# Reading an antibody interface on a CYTH domain

A lysine projects from a loop of the target, a CYTH domain-containing protein from a Caldilineaceae bacterium, and meets acidic side chains on an antibody Fv. Beside it lies a surface of β-strands. All structures and binding effects here are computed, and only experiments could confirm them.

Target: MASSAYEVEIRFRVDNEEAAYVLLPFLAESLRAPTTWSTDILGRQLYAAGELLRIGRVSTPDGVRLFLGAKGPDVGRFANIRQEWGEEITNGATDSAILARMGIAGDFASGQAVEEALAAAGHQPFMSFSGVDRLGFYAPLDLHTKISRCPKIVGDGVLVELELAADSVAAAQAAEAKLRAIAQEYGITERLFREEPPTLLFRHTFPAEA

Starting Fv: VH: QVQLQESGPGLVKPSETLSLTCTVSGFSVSDYDWHWVRQAPGKGLEWLGVIYTGGGTHYNTPFTSRLTISVDTSKNQFSLKLSSVTAADTAVYYCARDFTGPIDHWGQGTLVTVSS VL: EIVLTQSPDFQSVTPKEKVTITCRASQSIEAELHWYQQKPDQSPKLLIKHAFFLLSGIPSRFSGSGSGTDFTLTINSLEAEDAATYYCQQDVGTELTFGQGTKLEIK

In silico complex, binder last:
């Protein structure tokens, strides 16, 4: 199977960053400088089938970087567990695994050309959002940490996400158990919710359908 | 290619109802959110309201008692009614499309003058 | 209601110079801020979405930056055709608001 790693995530919402640090003190030492981003979610039919396809844009001091991302269906129970693929497309795409899986052949000289090829194949943007993230890593727990400010999904609050990577379904299930233990240790279990940012965005974007 | 075209009377008497229609071509009116925005002569842009996919509406607070936005899917159109107009309602009126958040397409605008 | 305040209201500018226009939001909107250009007697045109992302077909002399409450539109070598009124707009809630506008005229 030619697949990438699994991501295993839990999340909760708080009113502000200080509240997050009170609940999870290790966030203060793990989080890095903020990053502003813009994301389009592509392919409404893929989304309805439980998959995710996106183009992300990140503002950096050296310019805008573009990323193509894909995620398989969620197979978790306590956490969200998805296969994920990610490719930088700032300067186009060569031998893209994601485009190949979408049935798109050839090389593309720019990120715009990749977007156009995806749209021509029926994977048009259907919702979008933006925000500011602080990403981090807490080595004692092998834990990727993230705080997101994203008005379309959490209003003026803050989303906290904790992630472990896994290279197999069995490892992903072990990572899920570890996240459950972390949630219990820090007293956040009752705060958790399973709805992912694209699900919250869909409810915001299409309130009559959600 | 998406095209938006406003139509309606250019002159409306005070206290009457301003009524405009936006004809949409290139896309189904059912697939997007649709806005009305106006601009008084020499002034900035003022958002009036939106009709969402599915028919729900939201109006800018000052207009909630006077404004109605509706959709006619059979004609691929949406419309504006603004009741009890005064000279302060003289403006260029734009219909506009919202795709994923930003307004990405605008009609050419139609001037409506409120005068006796 | 989220109020957007632009600065300046008006600026007389020289071709080939750098021009900076600012927009301040009354509360944080993170990056849900869009910029429009309106030339005389024309409809507004979307230039930049999400504070920093320049749309296809817009000249590279335009750029945007900022997050939270403070945003900037920059024209890095003004051309005569850039004489227009510029608006910022937010869409965090269901009530959209525009800044009051910044008019650029060529000296």
């Amino acid at each position: 199977m030619a697949s990438s790693a699994y991501e295993v995530e839990i999340r909760f919402r708080v009113d502000n960053e200080e509240a997050a640090y009170v609940l999870l003190p290790f966030l203060a030492e793990s989080l890095r400088a903020p990053t502003t981003w813009s994301t389009d979610i592509l392919g409404r039919q893929l989304y309805a089938a439980g998959e995710l396809l996106r183009i992300g844009r990140v503002s950096t001091p050296d310019g805008v970087r573009l990323f193509l991302g894909a995620k398989g269906p969620d197979v978790g129970r306590f956490a969200n567990i998805r296969q994920e693929w990610g490719e930088e497309i700032t300067n186009g795409a060569t031998d893209s695994a994601i485009l190949a899986r979408m049935g798109i052949a050839g090389d593309f000289a720019s990120g715009q050309a990749v977007e156009e090829a995806l749209a021509a194949a029926g994977h048009q943007p259907f919702m979008s959002f933006s925000g500011v993230d602080r990403l981090g890593f807490y080595a004692p727990l092998d834990l990727h940490t993230k705080i997101s400010r994203c008005p379309k999904i959490v209003g003026d609050g803050v989303l906290v996400e904790l992630e472990l990577a896994a290279d197999s379904v069995a490892a992903a299930q072990a990572a899920e158990a570890k996240l459950r233990a972390i949630a219990q240790e820090y007293g956040i279990t009752e705060r958790l919710f399973r709805e992912e940012p694209p699900t919250l965005l869909f409810r915001h974007t299409f309130p009559a359908e959600a | 290619q998406v095209q938006l075209q406003e139509s309606g009377p250019g002159l409306v008497k005070p206290s009457e109802t301003l009524s405009l229609t936006c004809t949409v071509s290139g896309f189904s009116v059912s697939d997007y959110d649709w806005h009305w925005v106006r601009q008084a002569p020499g002034k900035g842009l003022e958002w009036l309201g939106v009709i969402y996919t599915g028919g729900g509406t939201h109006y800018n607070t000052p207009f909630t008692s006077r404004l109605t936005i509706s959709v006619d899917t059979s004609k691929n159109q949406f419309s504006l009614k603004l009741s009890s107009v005064t000279a302060a309602d003289t403006a260029v009126y734009y219909c506009a499309r919202d795709f994923t958040g930003p307004i990405d397409h605008w009609g050419q605008g139609t001037l409506v003058t409120v005068s006796s | 209601e989220i109020v957007l305040t632009q600065s300046p209201d008006f600026q007389s500018v020289t071709p080939k110079e750098k021009v900076t226009i600012t927009c301040r939001a009354s509360q944080s909107i993170e990056a849900e801020l869009h910029w429009y250009q309106q030339k005389p007697d024309q409809s507004p045109k979307l230039l930049i979405k999400h504070a920093f992302f320049l749309l296809s077909g817009i000249p590279s002399r335009f750029s945007g930056s900022g997050s939270g409450t403070d945003f900037t539109l920059t024209i890095n070598s003004l051309e005569a055709e850039d004489a227009a009124t510029y608006y910022c707009q937010q869409d965090v809630g269901t009530e959209l608001t525009f800044g009051q506008g910044t008019k650029l005229e060529i000296k």

Numbering is sequential along each chain. Antibody residues carry VH or VL, and unprefixed residues belong to the target. The lysine, K152, starts in salt bridges with VL E32 and VL D91. Each mutant is compared with the parent, the best design so far, which changes only where stated.

## The VL loops along the strands

What does the shorter acid in VL E32D do?

Result: Computed binding goes down. The glutamate pairs with K152 and hydrogen-bonds to S130. Aspartate may lack the reach for both, but the mutant cannot be placed reliably, so this remains an inference.

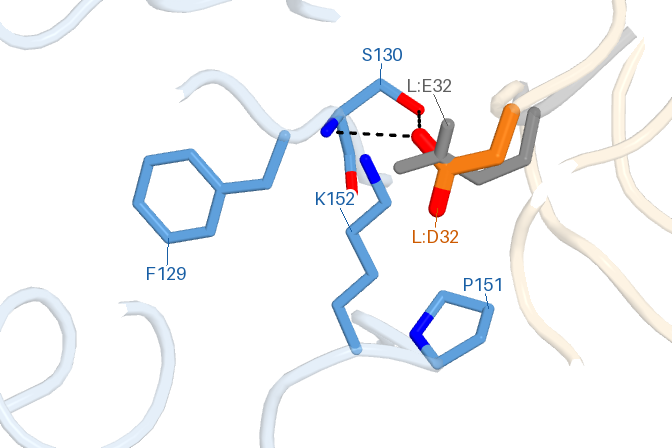
VL E32D beside S130 and K152, with the old side chain gray, the new one orange and target residues blue. Only one of the repeated predictions is pictured each time, with dashes for its possible hydrogen bonds; the description keeps to bonds found in a majority of the models.

How does the neighboring replacement VL A31I fare?

Result: It ranks far lower than the parent. The alanine's backbone hydrogen-bonds to S130. A bulkier side chain might disturb that close approach, though no dependable structure is available to show it.

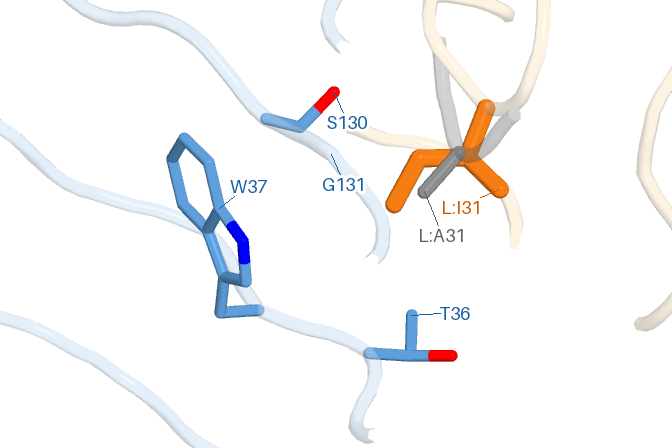
VL A31I near T36, S130 and G131.

What happens with VL F53V in CDR-L2?

Result: Computed binding goes up sharply, and this mutant becomes the parent. Valine rests against R57, as phenylalanine does. Elsewhere, VL E30 gains a salt bridge with R149, while the VH T100 backbone loses a hydrogen bond to S128. The smaller side chain may let the Fv settle more favorably.

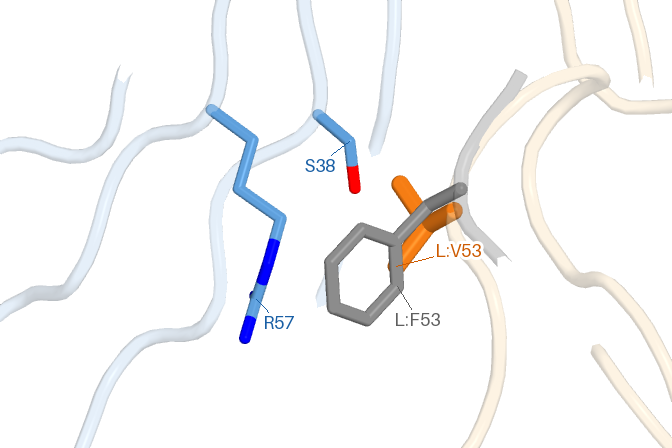
VL F53V beside S38 and R57.

How does VL V92W in CDR-L3 compare?

Result: It scores far below the parent. Tryptophan keeps valine's contact with P151 and reaches D156, but VL A31 and VL E32 both lose hydrogen bonding to S130. The large ring may displace CDR-L1, at a cost that new VH T100 contacts do not repay.

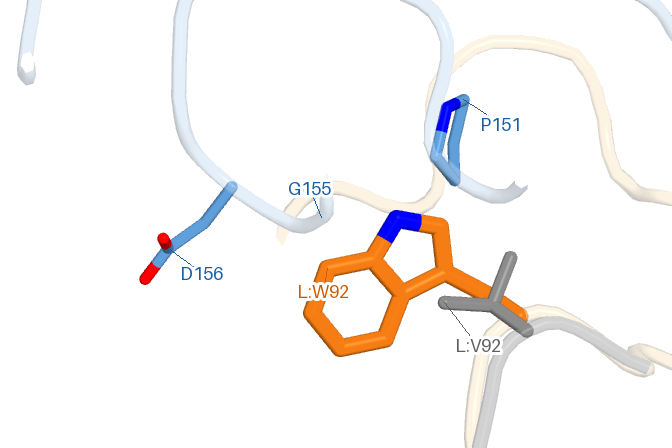
VL V92W near P151 and D156.

What follows from removing a side chain with VL H50G?

Result: The replacement is predicted to weaken binding greatly. Histidine hydrogen-bonds to S38 and lies across S128, F129 and S130, whereas glycine only grazes S38 and S130. Hydrogen bonds from CDR-L1 to S130 also disappear, suggesting that the ring supports its neighbors as well.

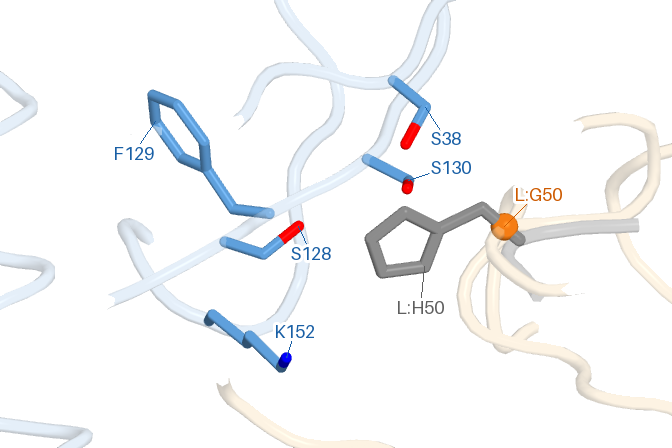
VL H50G among S38, S128, F129 and S130.

What is the effect of neutralizing a charge with VL E30Q?

Result: The mutant ranks lower. Glutamine still touches R149 and P151 and adds V132, but it cannot form glutamate's salt bridge with R149. Since the side chains are similar in size, charge is the likely difference.

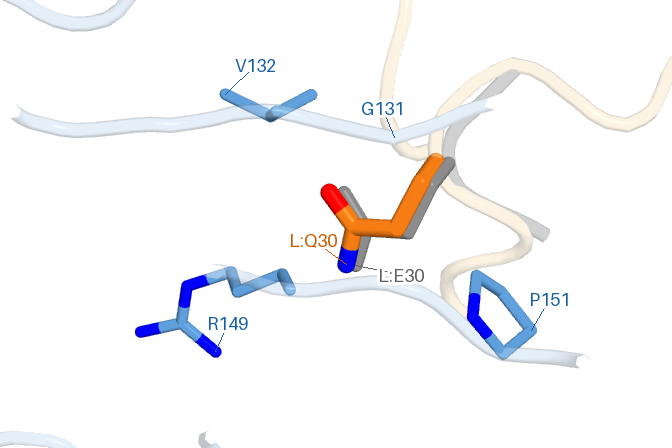
VL E30Q beside V132, R149 and P151.

Where does VL A31L rank?

Result: It ranks much lower. Leucine reaches T36 and G131, but the backbone hydrogen bond to S130 is gone, and VL F52 loses contact with T36 and V58. Together with isoleucine, this suggests little room for bulk here.

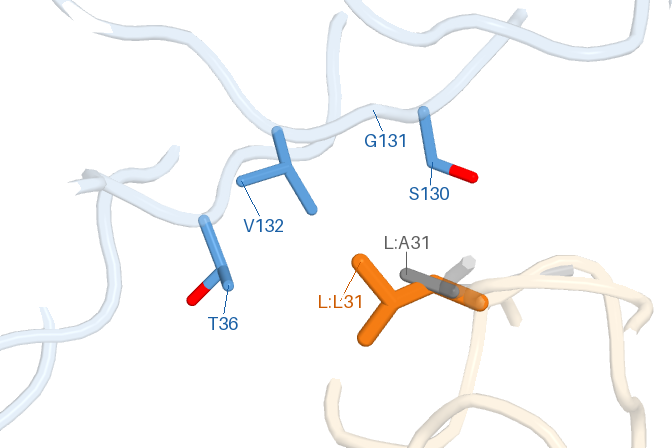
VL A31L near T36, S130 and G131.

## The VH loops, K152 and the target's tail

What does adding an acid with VH G101E do?

Result: Computed binding goes down. Glycine only brushes K152, while glutamate forms a salt bridge with it. However, the VH T100 backbone trades its hydrogen bond to K152 for one to S128, and VH F99 leaves F126. Another acid may offer little to a lysine that is already paired.

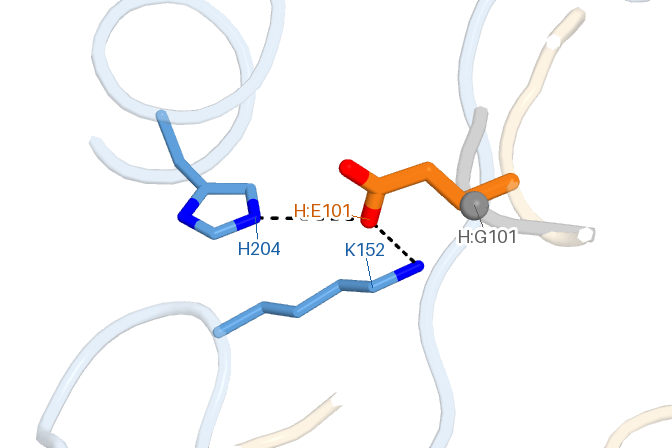
VH G101E beside K152 and H204.

How does VH G54Y in CDR-H2 fare?

Result: It scores above the parent and takes its place. Glycine scarcely reaches A208, whereas tyrosine lies against both P207 and A208 near the target's C-terminus. Aromatic rings often sit well on proline, which may outweigh the loss of the VH T100 backbone bond to K152.

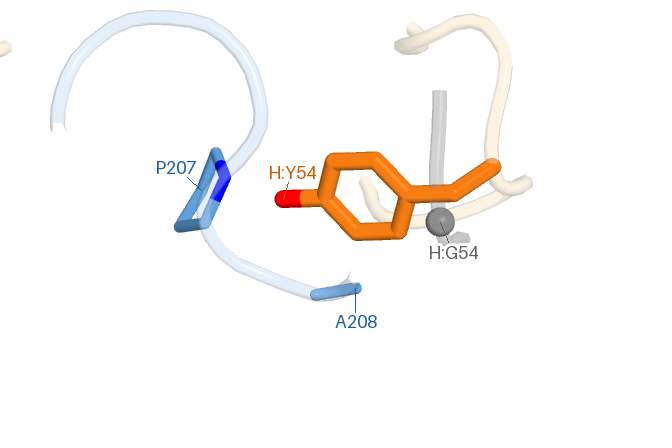
VH G54Y beside P207 and A208.

What happens when VH Y54F removes the hydroxyl?

Result: This is predicted to weaken binding. Both rings contact P207 and A208, while VH T100 regains its bond to K152 and loses contact with F126. These contacts do not explain the preference for tyrosine.

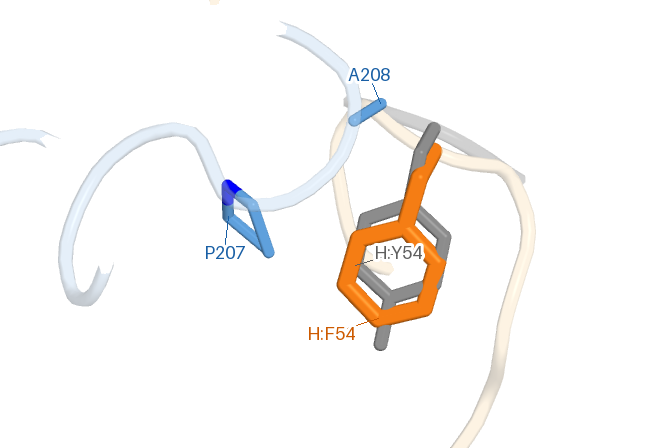
VH Y54F near P207 and A208, with the old binder overlaid on the new pose.

## The strand around S128 and its flanks

How does the combination VH T100Y/VL V53L compare?

Result: It scores far below the parent. Threonine spans P125 through S128; tyrosine hydrogen-bonds to the P125 backbone but gives up S128. Leucine keeps valine's contact with R57 and adds S38 and V64. Either larger side chain could be responsible, as neither is tested alone.

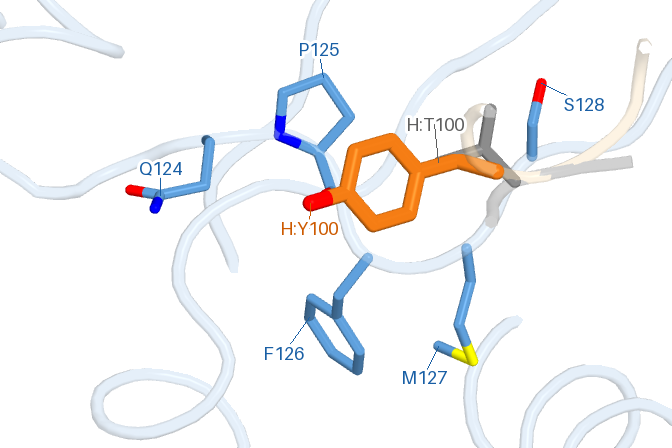
VH T100Y along P125, F126, M127 and S128.

What about the single replacement VH T100Q?

Result: It ranks lower. Of threonine's contacts from P125 to S128, glutamine retains only S128. A short, branched side chain seems to fit this strand better than a long, flexible one.

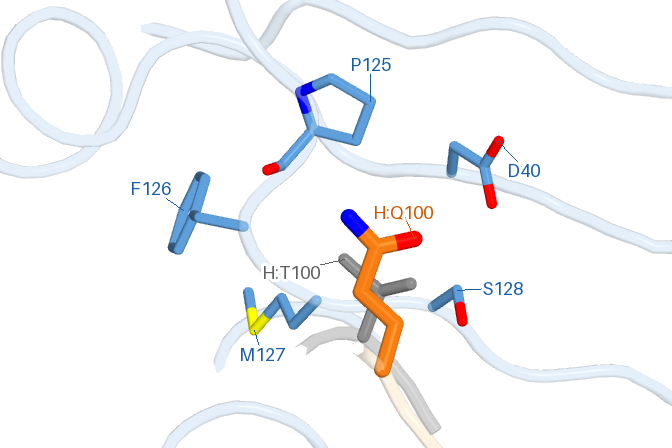
VH T100Q along P125, F126, M127 and S128.

What does VH Y54V do at the target's tail?

Result: Computed binding goes down steeply. Valine touches A208 and E209 but loses tyrosine's contact with P207, consistent with a benefit from covering the proline with a ring.

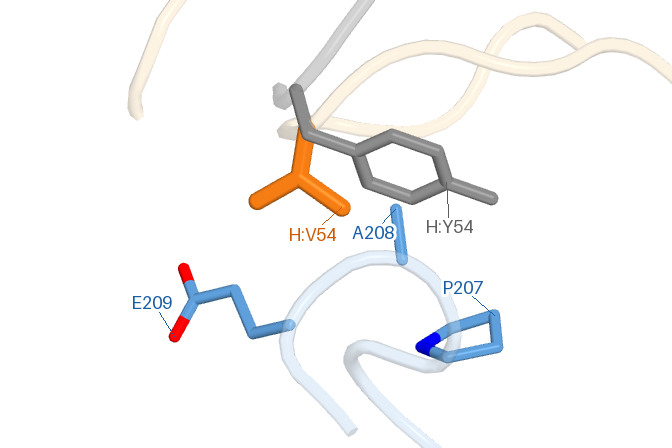
VH Y54V near P207, A208 and E209.

Where does VH Y54K/VL E32I rank?

Result: The pair ranks far lower. Lysine contacts E209 in place of P207 and A208. Isoleucine sits against S130, P151 and K152 without glutamate's hydrogen bonds or salt bridge, and VL A31 also loses its bond to S130. Both replacements plausibly cost something, but their shares cannot be separated.

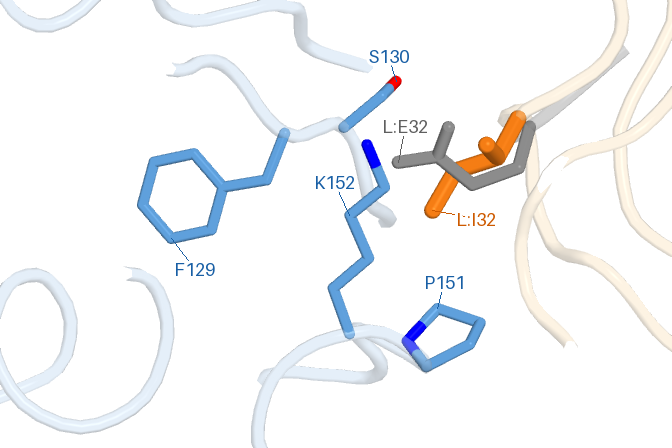
VL E32I beside S130, P151 and K152.

How does an aromatic ring fare in VL E30W?

Result: It is predicted to weaken binding greatly. Like glutamine, tryptophan contacts V132, R149 and P151 without the salt bridge. Its bulk may add a further penalty, although the contacts do not show one.

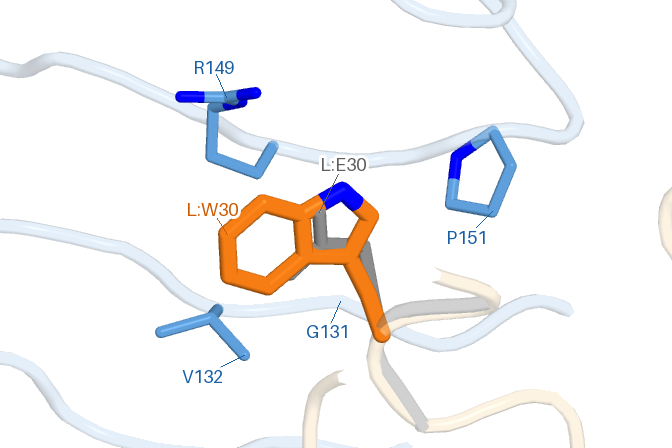
VL E30W beside V132, R149 and P151.

## The VH surface from P125 to P207

What happens with VH D33N/VH P102F?

Result: The mutant scores far above the parent, and both replacements are carried forward. Neither original residue touches the target consistently. Asparagine now hydrogen-bonds to the T205 backbone, and phenylalanine rests on S128. Nearby, VH Y52 gains P207, VH T53 gains F206 and VH F99 gains M127, although VH T100 loses F126. VH appears to fit more closely, but neither replacement can be credited alone.

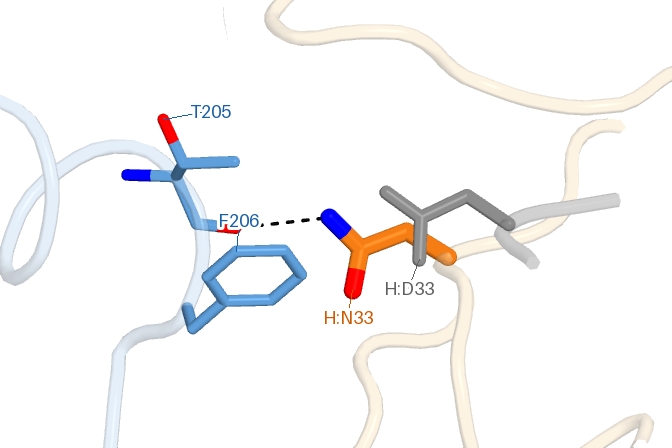
VH D33N beside T205 and F206.

What is the effect of the smaller side chains in VH Y54S/VH F99G?

Result: Computed binding goes down. Serine keeps A208 and hydrogen-bonds to the P207 backbone instead of covering its ring. Glycine only skims F126, where phenylalanine spans P125 through S128. VH T100 picks up F126 and M127 but lets go of T205. Lost aromatic packing at either position could explain the drop.

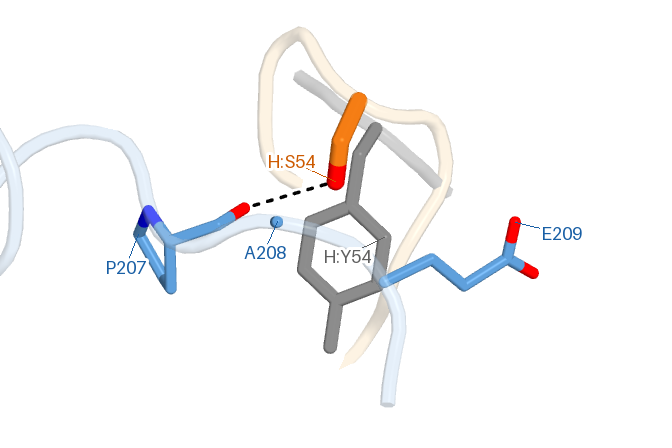
VH Y54S near P207, A208 and E209.

## The whole interface

The best design carries VH D33N/VH G54Y/VH P102F/VL F53V. It ranks far higher than the start, and its interface is predicted with confidence.

Final Fv: VH: QVQLQESGPGLVKPSETLSLTCTVSGFSVSDYNWHWVRQAPGKGLEWLGVIYTYGGTHYNTPFTSRLTISVDTSKNQFSLKLSSVTAADTAVYYCARDFTGFIDHWGQGTLVTVSS VL: EIVLTQSPDFQSVTPKEKVTITCRASQSIEAELHWYQQKPDQSPKLLIKHAFVLLSGIPSRFSGSGSGTDFTLTINSLEAEDAATYYCQQDVGTELTFGQGTKLEIK

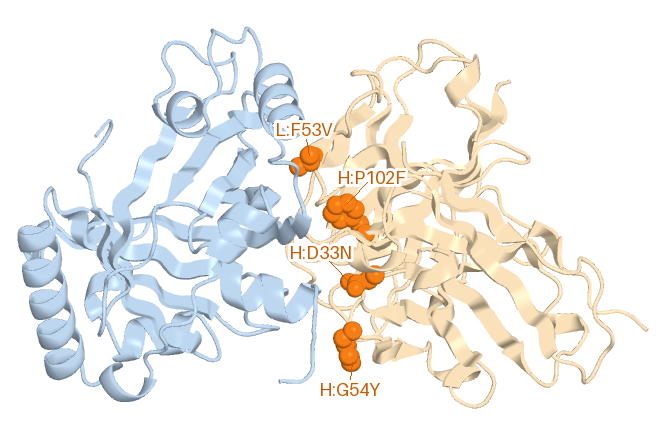
The final complex, with the target pale blue, the binder pale orange and side chains that differ from the start as orange spheres.

On VL, the predictions favor glutamate at VL 30 for R149 and at VL 32 for K152 and S130, with a small alanine between them. VL H50 supplies hydrogen bonding and packing across the strands, and compact valines suit VL 53 and VL 92. VL F52 lies broadly on the strands, while VL K49 and VL D91 pair with D40 and K152, though no mutant tests these residues.

On VH, they favor tyrosine at VH 54 against P207, threonine at VH 100 beside S128, and the combination of VH N33 and VH F102 facing T205 and S128. VH F99 covers P125 through S128, although its contribution is not isolated.

The predictions argue against bulk at VL 31 or VL 92, neutralizing or shortening the CDR-L1 acids, stripping the ring from VL 50 or VH 54, and adding an acid at VH 101. Above all, they disfavor new contacts that come at the expense of the hydrogen bonds to S130 or the existing salt bridges with R149 and K152.